# Recognizing the strands and loops of a signal peptidase

A tryptophan, with its broad aromatic face, is the landmark of this site on signal peptidase I from Chloroflexota. The site also offers aliphatic side chains, tyrosines, positively charged arginines and strand backbone available for hydrogen bonding.

The target sequence, which may be one domain of the protein: MDNSPVFIKRSVYILEKLFVGIIRINNFSMTPNIYPGEYFLYERKCTLISNYHRGDVVVIKTSRSDQRTLKRVIGIEKDLVQIIGAKILVNDKVIVTRDDYFESQNQQKQQWKVGVGELFVMGDNFQDSIDSRRYGPINLNLVQGRAWLRVWPLNLIGKKF

The starting minibinder, 63 residues long: MSSDDDPRDYDLYYDKLRNATRAELERFAAEHGMSVDEARAFVEAFRDAVEAFMRRNGFRRRR

A model of the two together, with the target as the first chain:
């Protein structure tokens, strides 16, 4: 994201038009990229049927909690997502190798096929995130929108996540 | 306010903006290449936008 004054003025304008929501982060599932106490603007889900891309951070509300959380889109409709050792693959391409988090002894190979109207989501904190590795791909009706701008703390406004 | 919103998140964010310290404003200004006065004006604009949204949706400030 561009952090110039023009980008900042655009963010105020968008907030004033109420096309976005605000979410406060209250857990560690997205560390080290996003920490508790941070705030984000997200685009509300009533934008088009399937806008999400791999790498997007989305706001979700699981059926077991009224609390909203952020997760990263790893797989979209028709993707094959695999976890083999320290590697995450999408359609046979390695997208993440997390050497510093894979000292754990999980040796099992896991895979999921992402269905119509579904996303495979993960927290950036692989050790402490409950995500699609546990509950599988999620239906889009659980997605409230895409996070697009960090707005607190002030010194991190516009920093990539 | 839609049913997906948490009014507490808006209230808490308003308070963060209202109570931003000079040190926070200075770091923000430095990071974004603006003066401290410009940083304060931006924070106030954000705060006012949040308050207007809350008021329009019937959401009371608790403080």
């Amino acid at each position: 994201m561009d952090n110039s004054p023009v980008f900042i003025k655009r963010s105020v304008y968008i907030l004033e038009k109420l096309f976005v929501g605000i979410i406060r982060i209250n857990n560690f599932s997205m560390t080290p990229n996003i920490y508790p106490g941070e705030y984000f603007l997200y685009e509300r889900k009533c934008t088009l049927i399937s806008n999400y891309h791999r790498g997007d951070v989305v706001v979700i509300k699981t059926s077991r909690s009224d609390q909203r959380t952020l997760k990263r889109v790893i797989g979209i409709e028709k993707d094959l997502v695999q976890i083999i050792g320290a590697k995450i693959l999408v359609n046979d391409k390695v997208i993440v190798t997390r050497d510093d988090y894979f000292e754990s002894q999980n040796q099992q190979k896991q895979q999921w096929k992402v269905g119509v109207g579904e996303l495979f989501v993960m927290g950036d904190n692989f050790q402490d995130s409950i995500d699609s590795r546990r509950y599988g791909p999620i239906n889009l009706n659980l997605v409230q929108g895409r996070a697009w701008l960090r707005v607190w703390p002030l010194n991190l406004i516009g920093k990539k996540f | 306010m839609s049913s997906d919103d948490d009014p507490r998140d808006y209230d808490l964010y308003y308070d963060k903006l209202r109570n931003a310290t000079r040190a926070e404003l200075e770091r923000f200004a430095a990071e974004h290449g603006m003066s401290v006065d410009e940083a304060r004006a931006f924070v106030e604009a954000f705060r006012d936008a949040v308050e207007a949204f809350m008021r329009r949706n019937g959401f009371r400030r608790r403080r």

The binder's acidic N-terminal loop meets target Arg44 and Arg68, and its first helix lies against target Ile22, Arg24, Tyr39 and the landmark Trp152. Its second helix covers target Leu154 and Ile157, and its third reaches target Leu15. All structures and binding outcomes described here come from prediction, and none has been measured. Each mutant is made from the current lead, initially the starting design, and compared with it.

## Around target Trp152 and Tyr39

E24F, in the second helix, is expected to hurt. Binder Glu24 rests against target Trp152, and although phenylalanine might seem a natural partner for that ring, the mutant cannot be placed reliably on the target. The position may not suit a rigid aromatic group.

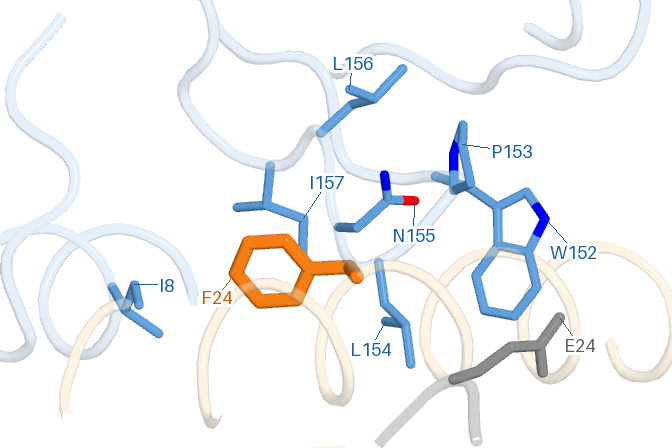
E24F laid onto the earlier pose, with the old side chain gray, the new one orange and target residues, including Trp152 and Leu154, blue. In every panel, a dashed line is a polar contact in that particular model; the discussion ignores those that don't recur across predictions.

Predicted affinity is higher for L12E/A45D, which becomes the current lead. In the first helix, Leu12 simply lies against target Arg24 and Tyr39, whereas Glu12 forms a salt bridge with the arginine and a hydrogen bond with the tyrosine. Binder position 45 has no lasting contact before or after. The polar pairing is a plausible cause, but the pose also shifts and neither substitution is tested alone.

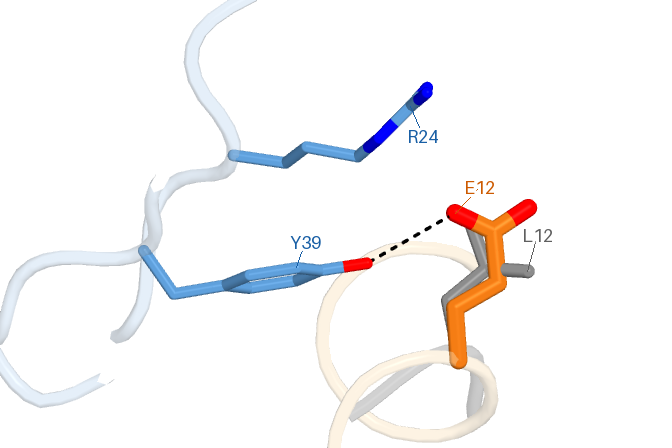
L12E beside target Arg24 and Tyr39.

For K16L/E24Y, the predicted effect is strongly negative. Binder Lys16 and Glu24 both touch target Trp152, with the lysine also reaching Tyr39, and no convincing complex emerges once they are replaced. Greater hydrophobicity alone does not appear to satisfy this aromatic patch.

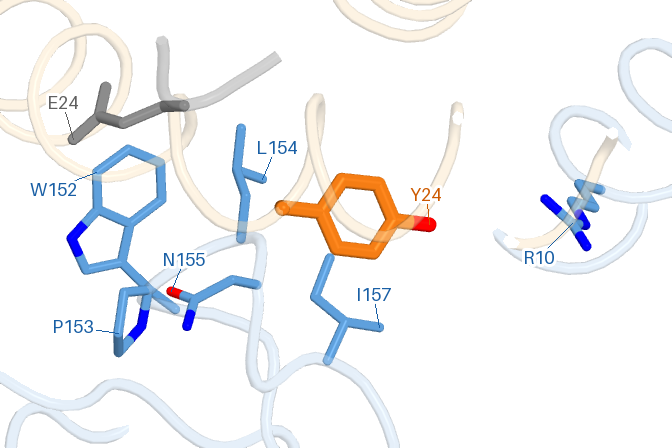
E24Y laid onto the earlier pose near target Trp152, Leu154 and Asn155.

## Where the binder's helices meet the target

F53W, in the third helix, is predicted to be harmful. Both the old and the new ring lean on target Leu18, so the contacts leave the decline unexplained. The larger indole finds no additional partner.

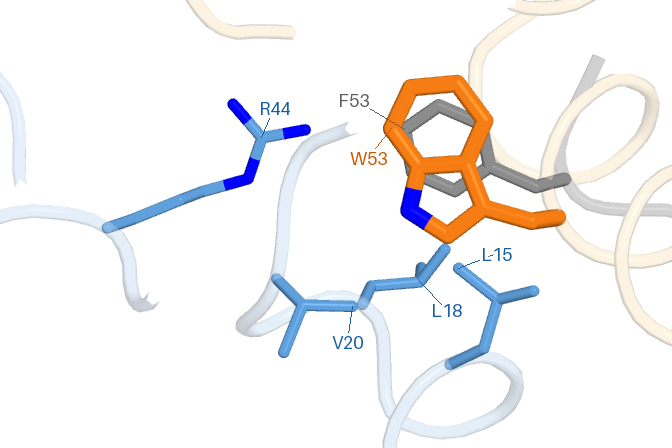
F53W among target Leu15, Leu18, Val20 and Arg44.

With K16E/F28I, predicted affinity is much lower. The mutant reverses a charge beside target Tyr39 and Trp152 and removes the binder ring that covers target Leu154 and Ile157. Its binding geometry is uncertain, and either substitution could be responsible.

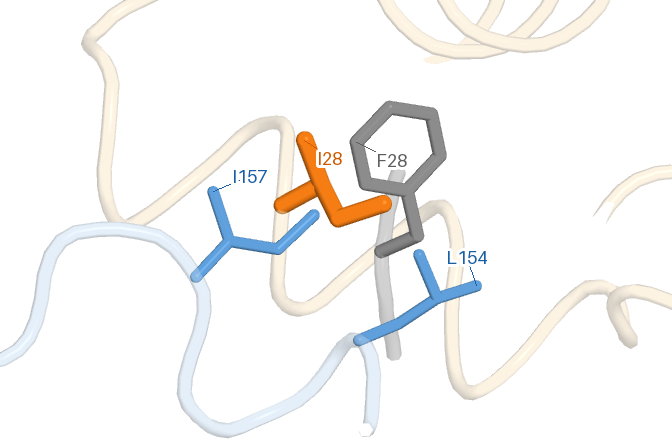
F28I beside target Leu154 and Ile157.

K16R is expected to hurt. Binder Arg16 keeps the lysine's contacts with target Tyr39 and Trp152, but brings its positive charge close to target Arg24. Repulsion is a reasonable inference: preserving a charge does not preserve its location.

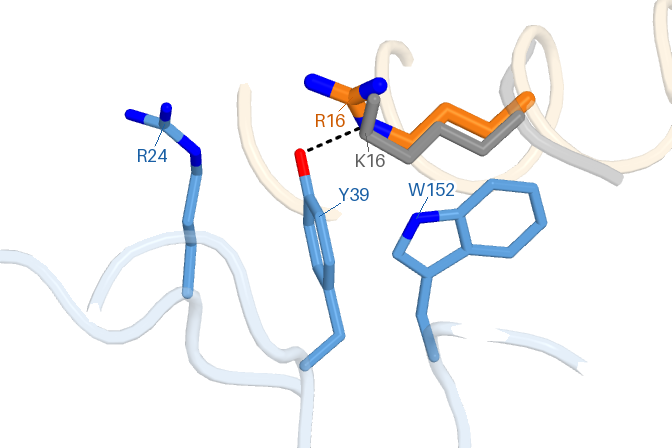
K16R with target Arg24, Tyr39 and Trp152.

Y10I/M34F is predicted to be very harmful. Binder Tyr10 lies against target Ile22 and hydrogen-bonds to its backbone and to target Arg44, while binder Met34, in a loop, has no regular partner. The mutant has no dependable placement. Losing the tyrosine's ring and hydroxyl may matter, though an effect of the loop substitution cannot be excluded.

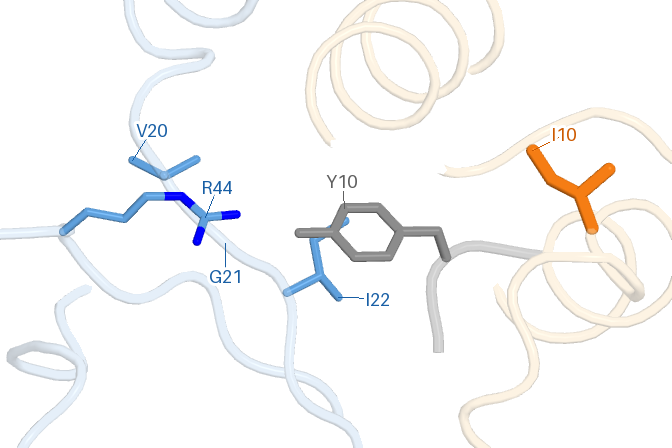
Y10I laid onto the earlier pose near target Gly21, Ile22 and Arg44.

The predicted effect of F53L is positive, and it joins L12E/A45D in the current lead. Where the phenylalanine touches target Leu18, the leucine settles against target Ile14, Lys17, Val20 and Trp148. Binder Asp5 gains a salt bridge to target Arg68, and binder Phe46 reaches target Leu149 and Ile157, although binder Tyr10 lets go of target Ile22 and Arg44. Taken with F53W, this suggests that a compact aliphatic group seats the third helix better than a ring does.

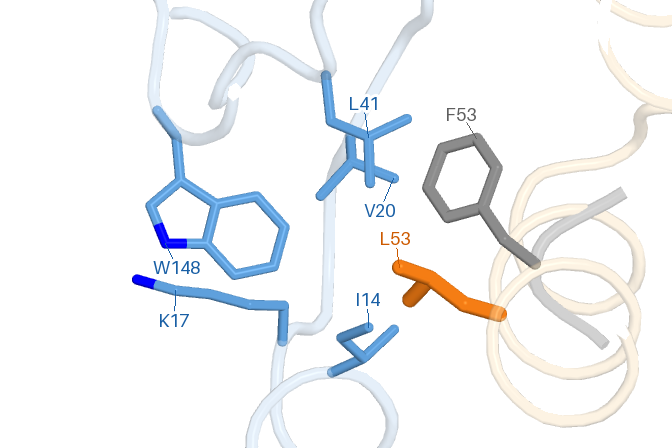
F53L near target Ile14, Lys17, Val20 and Trp148, with the old binder laid onto the new pose.

## The strand carrying target Arg24

D9T is predicted to be harmless but no improvement, so the current lead stays. Binder Asp9, in the first helix, touches target Ile23 and Arg24, hydrogen-bonds to the Arg24 backbone and pairs with target Arg68. Threonine trades the polar bonds for packing against target Ile22, Ile23, Arg24 and Tyr39. That packing may offset both the missing bonds and the contacts lost by binder Asp4, Met54 and Arg56.

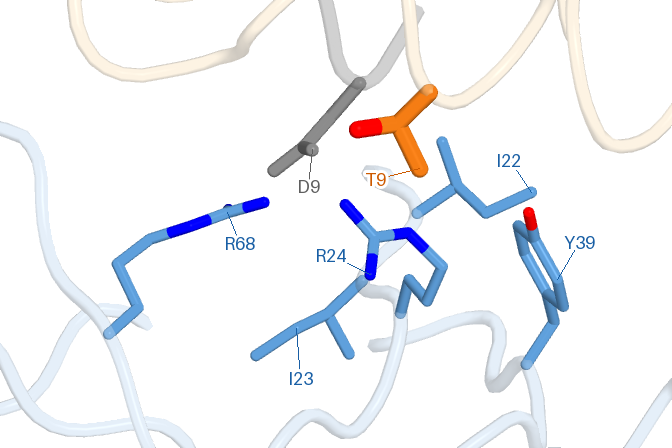
D9T with target Ile22, Ile23, Arg24, Tyr39 and Arg68.

Predicted affinity is far lower with D9N. Asparagine resembles aspartate in shape but lacks its charge, and it only grazes the target strand, Tyr39 and Arg68. Binder Asp4, Leu53 and Phe59 also lose contacts. The amide seems to supply neither the bonds of aspartate nor the packing of threonine.

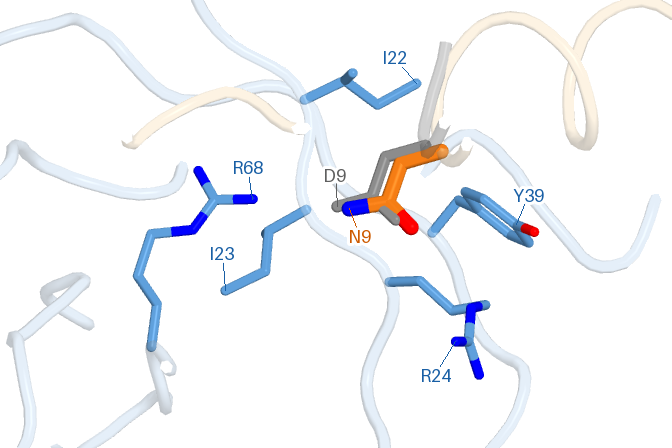
D9N near target Ile22, Ile23, Arg24, Tyr39 and Arg68.

D9Y/V50L is expected to hurt badly. Binder Tyr9 lies along target Ile22 to Arg24 without the aspartate's hydrogen bond or salt bridge. In the third helix, Val50 only brushes target Ile14, whereas Leu50 reaches target Leu41. Binder Glu12 gains packing on target Tyr39, but binder Leu17, Phe46 and Leu53 part from target Trp152, Ile157 and Trp148, respectively. The added bulk may disturb the wider fit.

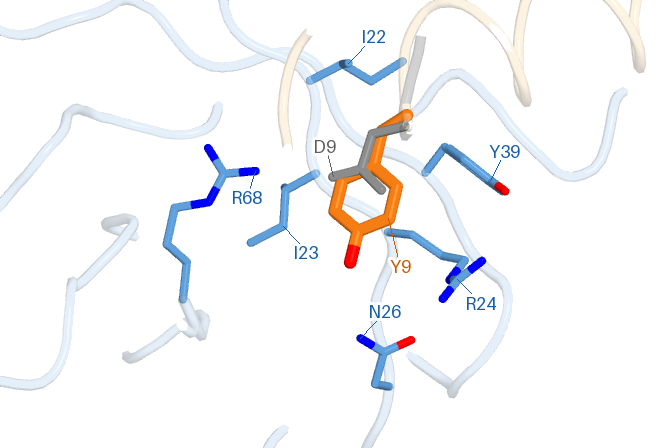
D9Y beside target Ile22, Ile23, Arg24 and Arg68.

## The N-terminal loop and the helical faces

D6H/A49L has a strongly negative predicted effect. Binder Asp6 sits at the fringe of target Arg68, and binder Ala49 fits against target Leu15. The mutant yields no trustworthy complex. Lost negative charge or crowding of the third helix could each contribute.

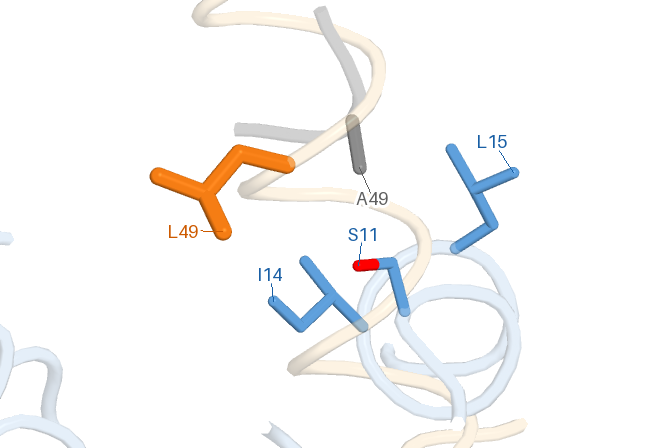
A49L laid onto the earlier pose near target Ser11, Ile14 and Leu15.

For D9S/Y13K, predicted affinity is much lower. Along with Asp9, the binder loses Tyr13, which nestles among target Ile22, Tyr39, Val151 and Trp152 and hydrogen-bonds to the Val151 backbone. A charged lysine may be costly in that largely nonpolar setting, but the mutant has no clear pose and the two effects cannot be separated.

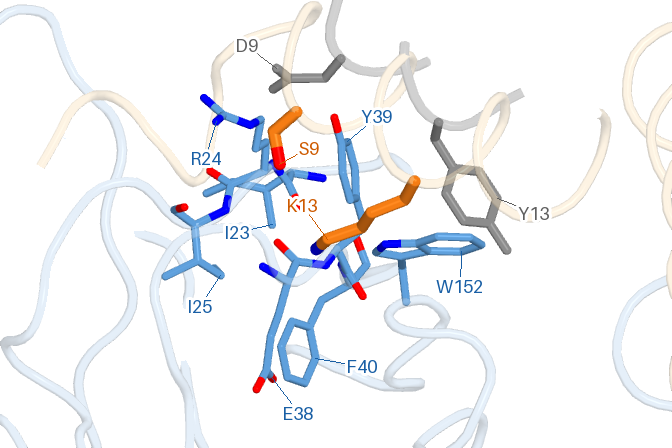
D9S/Y13K laid onto the earlier pose near target Arg24, Tyr39 and Trp152.

E24N/A49E is predicted to be very harmful. It shortens the binder side chain that meets target Trp152 and puts a carboxylate where a methyl group meets target Leu15. Either change could spoil the packing, and the modelled complex is too uncertain to show which does.

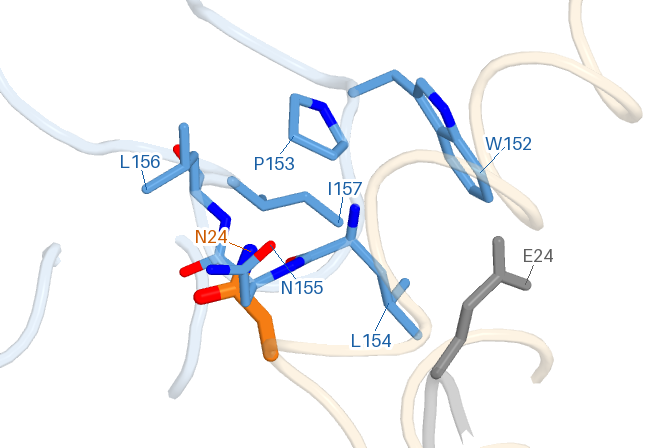
E24N laid onto the earlier pose beside target Trp152, Pro153 and Leu154.

The predicted effect of S2M is negative. Binder Ser2 makes only glancing contact with target Arg44, and methionine finds no stable partner. Binder Asp9 also slips off target Ile23, but these small changes offer little explanation.

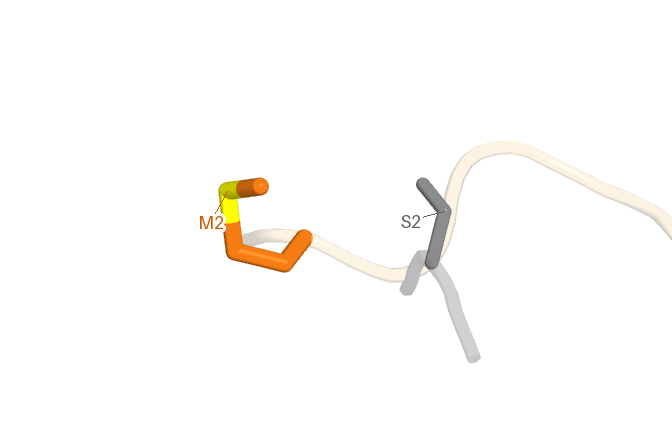
S2M with the old binder laid onto the new pose and no target residue near enough to draw.

D6Y/A20M is expected to hurt considerably. Binder Asp6 and Ala20, both in loops, just skim target Arg68 and Leu154, respectively. Enlarging them leaves the binder without a well-defined position, so a light contact need not signal room to fill.

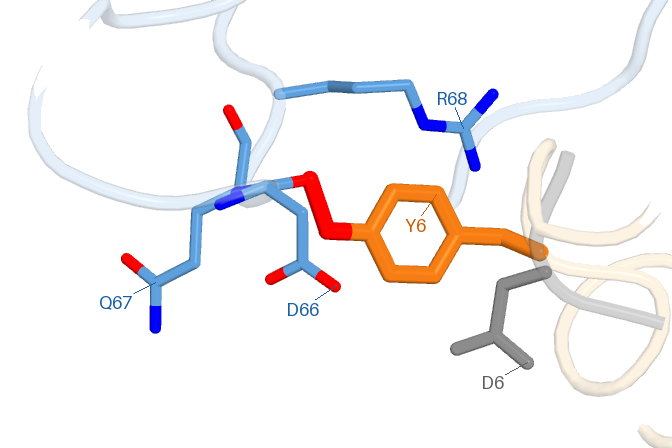
D6Y near target Asp66, Gln67 and Arg68.

## Target Tyr39 and the helix carrying Glu16

Y13L/A52K is predicted to be helpful, and both substitutions enter the current lead. Binder Leu13 keeps the tyrosine's packing on target Ile22, Tyr39 and Trp152 while giving up Val151. In the third helix, Ala52 hardly reaches target Leu15, whereas Lys52 forms a salt bridge with target Glu16. Binder Tyr10 regains its packing and backbone hydrogen bond at target Ile22 and also meets Gly21, while binder Asp9 and Phe46 shed some packing. The benefit could come from either substitution or from these wider adjustments.

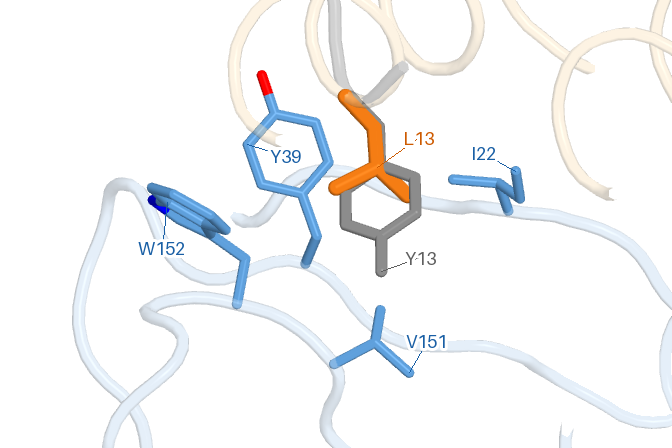
Y13L among target Ile22, Tyr39, Val151 and Trp152.

K52R leaves predicted affinity about the same and is not carried forward. Binder Arg52 loses the salt bridge to target Glu16 and finds no steady replacement, while binder Glu31 exchanges contact with target Asn155 for a salt bridge to target Lys159. Either the new pairing compensates or the old one contributes little.

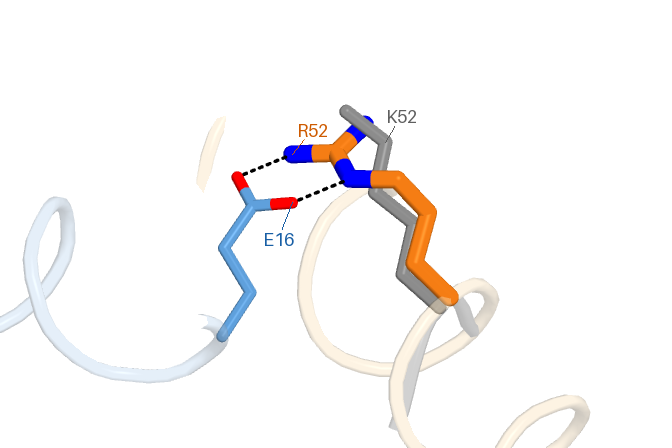
K52R beside target Glu16.

## The whole interface

The best design overall carries L12E/Y13L/A45D/A52K/F53L, with a confidently modelled interface and much higher predicted affinity than the starting design.

Its sequence: MSSDDDPRDYDELYDKLRNATRAELERFAAEHGMSVDEARAFVEDFRDAVEKLMRRNGFRRRR

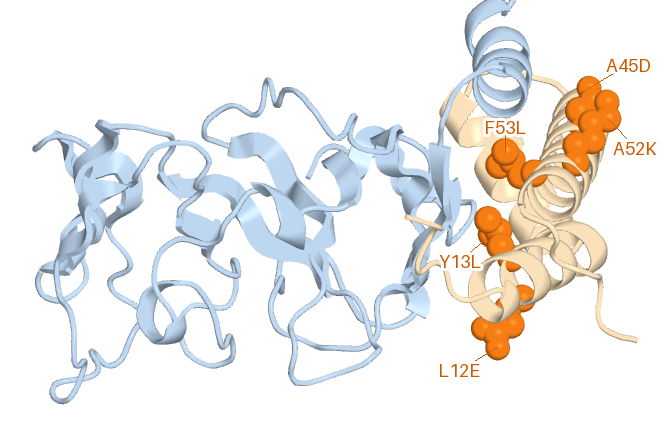
The final complex, with the target pale blue, the binder pale orange and side chains that differ from the start as orange spheres.

The predictions favor acidic groups opposite the target's arginines: binder Asp5 pairs with Arg44 and Arg68, binder Asp9 with Arg24 and Arg68, and binder Glu12 with Arg24. Binder Asp9 and Tyr10 also hydrogen-bond to the target's strand backbone. Threonine is tolerated at binder position 9, whereas asparagine is strongly disfavored.

On the nonpolar surface, they favor fit over bulk. Binder Leu13, Lys16, Leu17 and Glu24 surround target Trp152, and binder Phe28 covers target Leu154 and Ile157. The third helix adds hydrophobic packing through Phe42, Val43, Phe46, Val50 and Leu53, with leucine preferred to phenylalanine or tryptophan at position 53. Lysine and arginine fare alike at binder position 52.

The predictions argue against phenylalanine at binder position 24, arginine at 16 and methionine at 2. Larger residues at binder positions 6 and 49 also look unfavorable, though that evidence comes only from paired substitutions.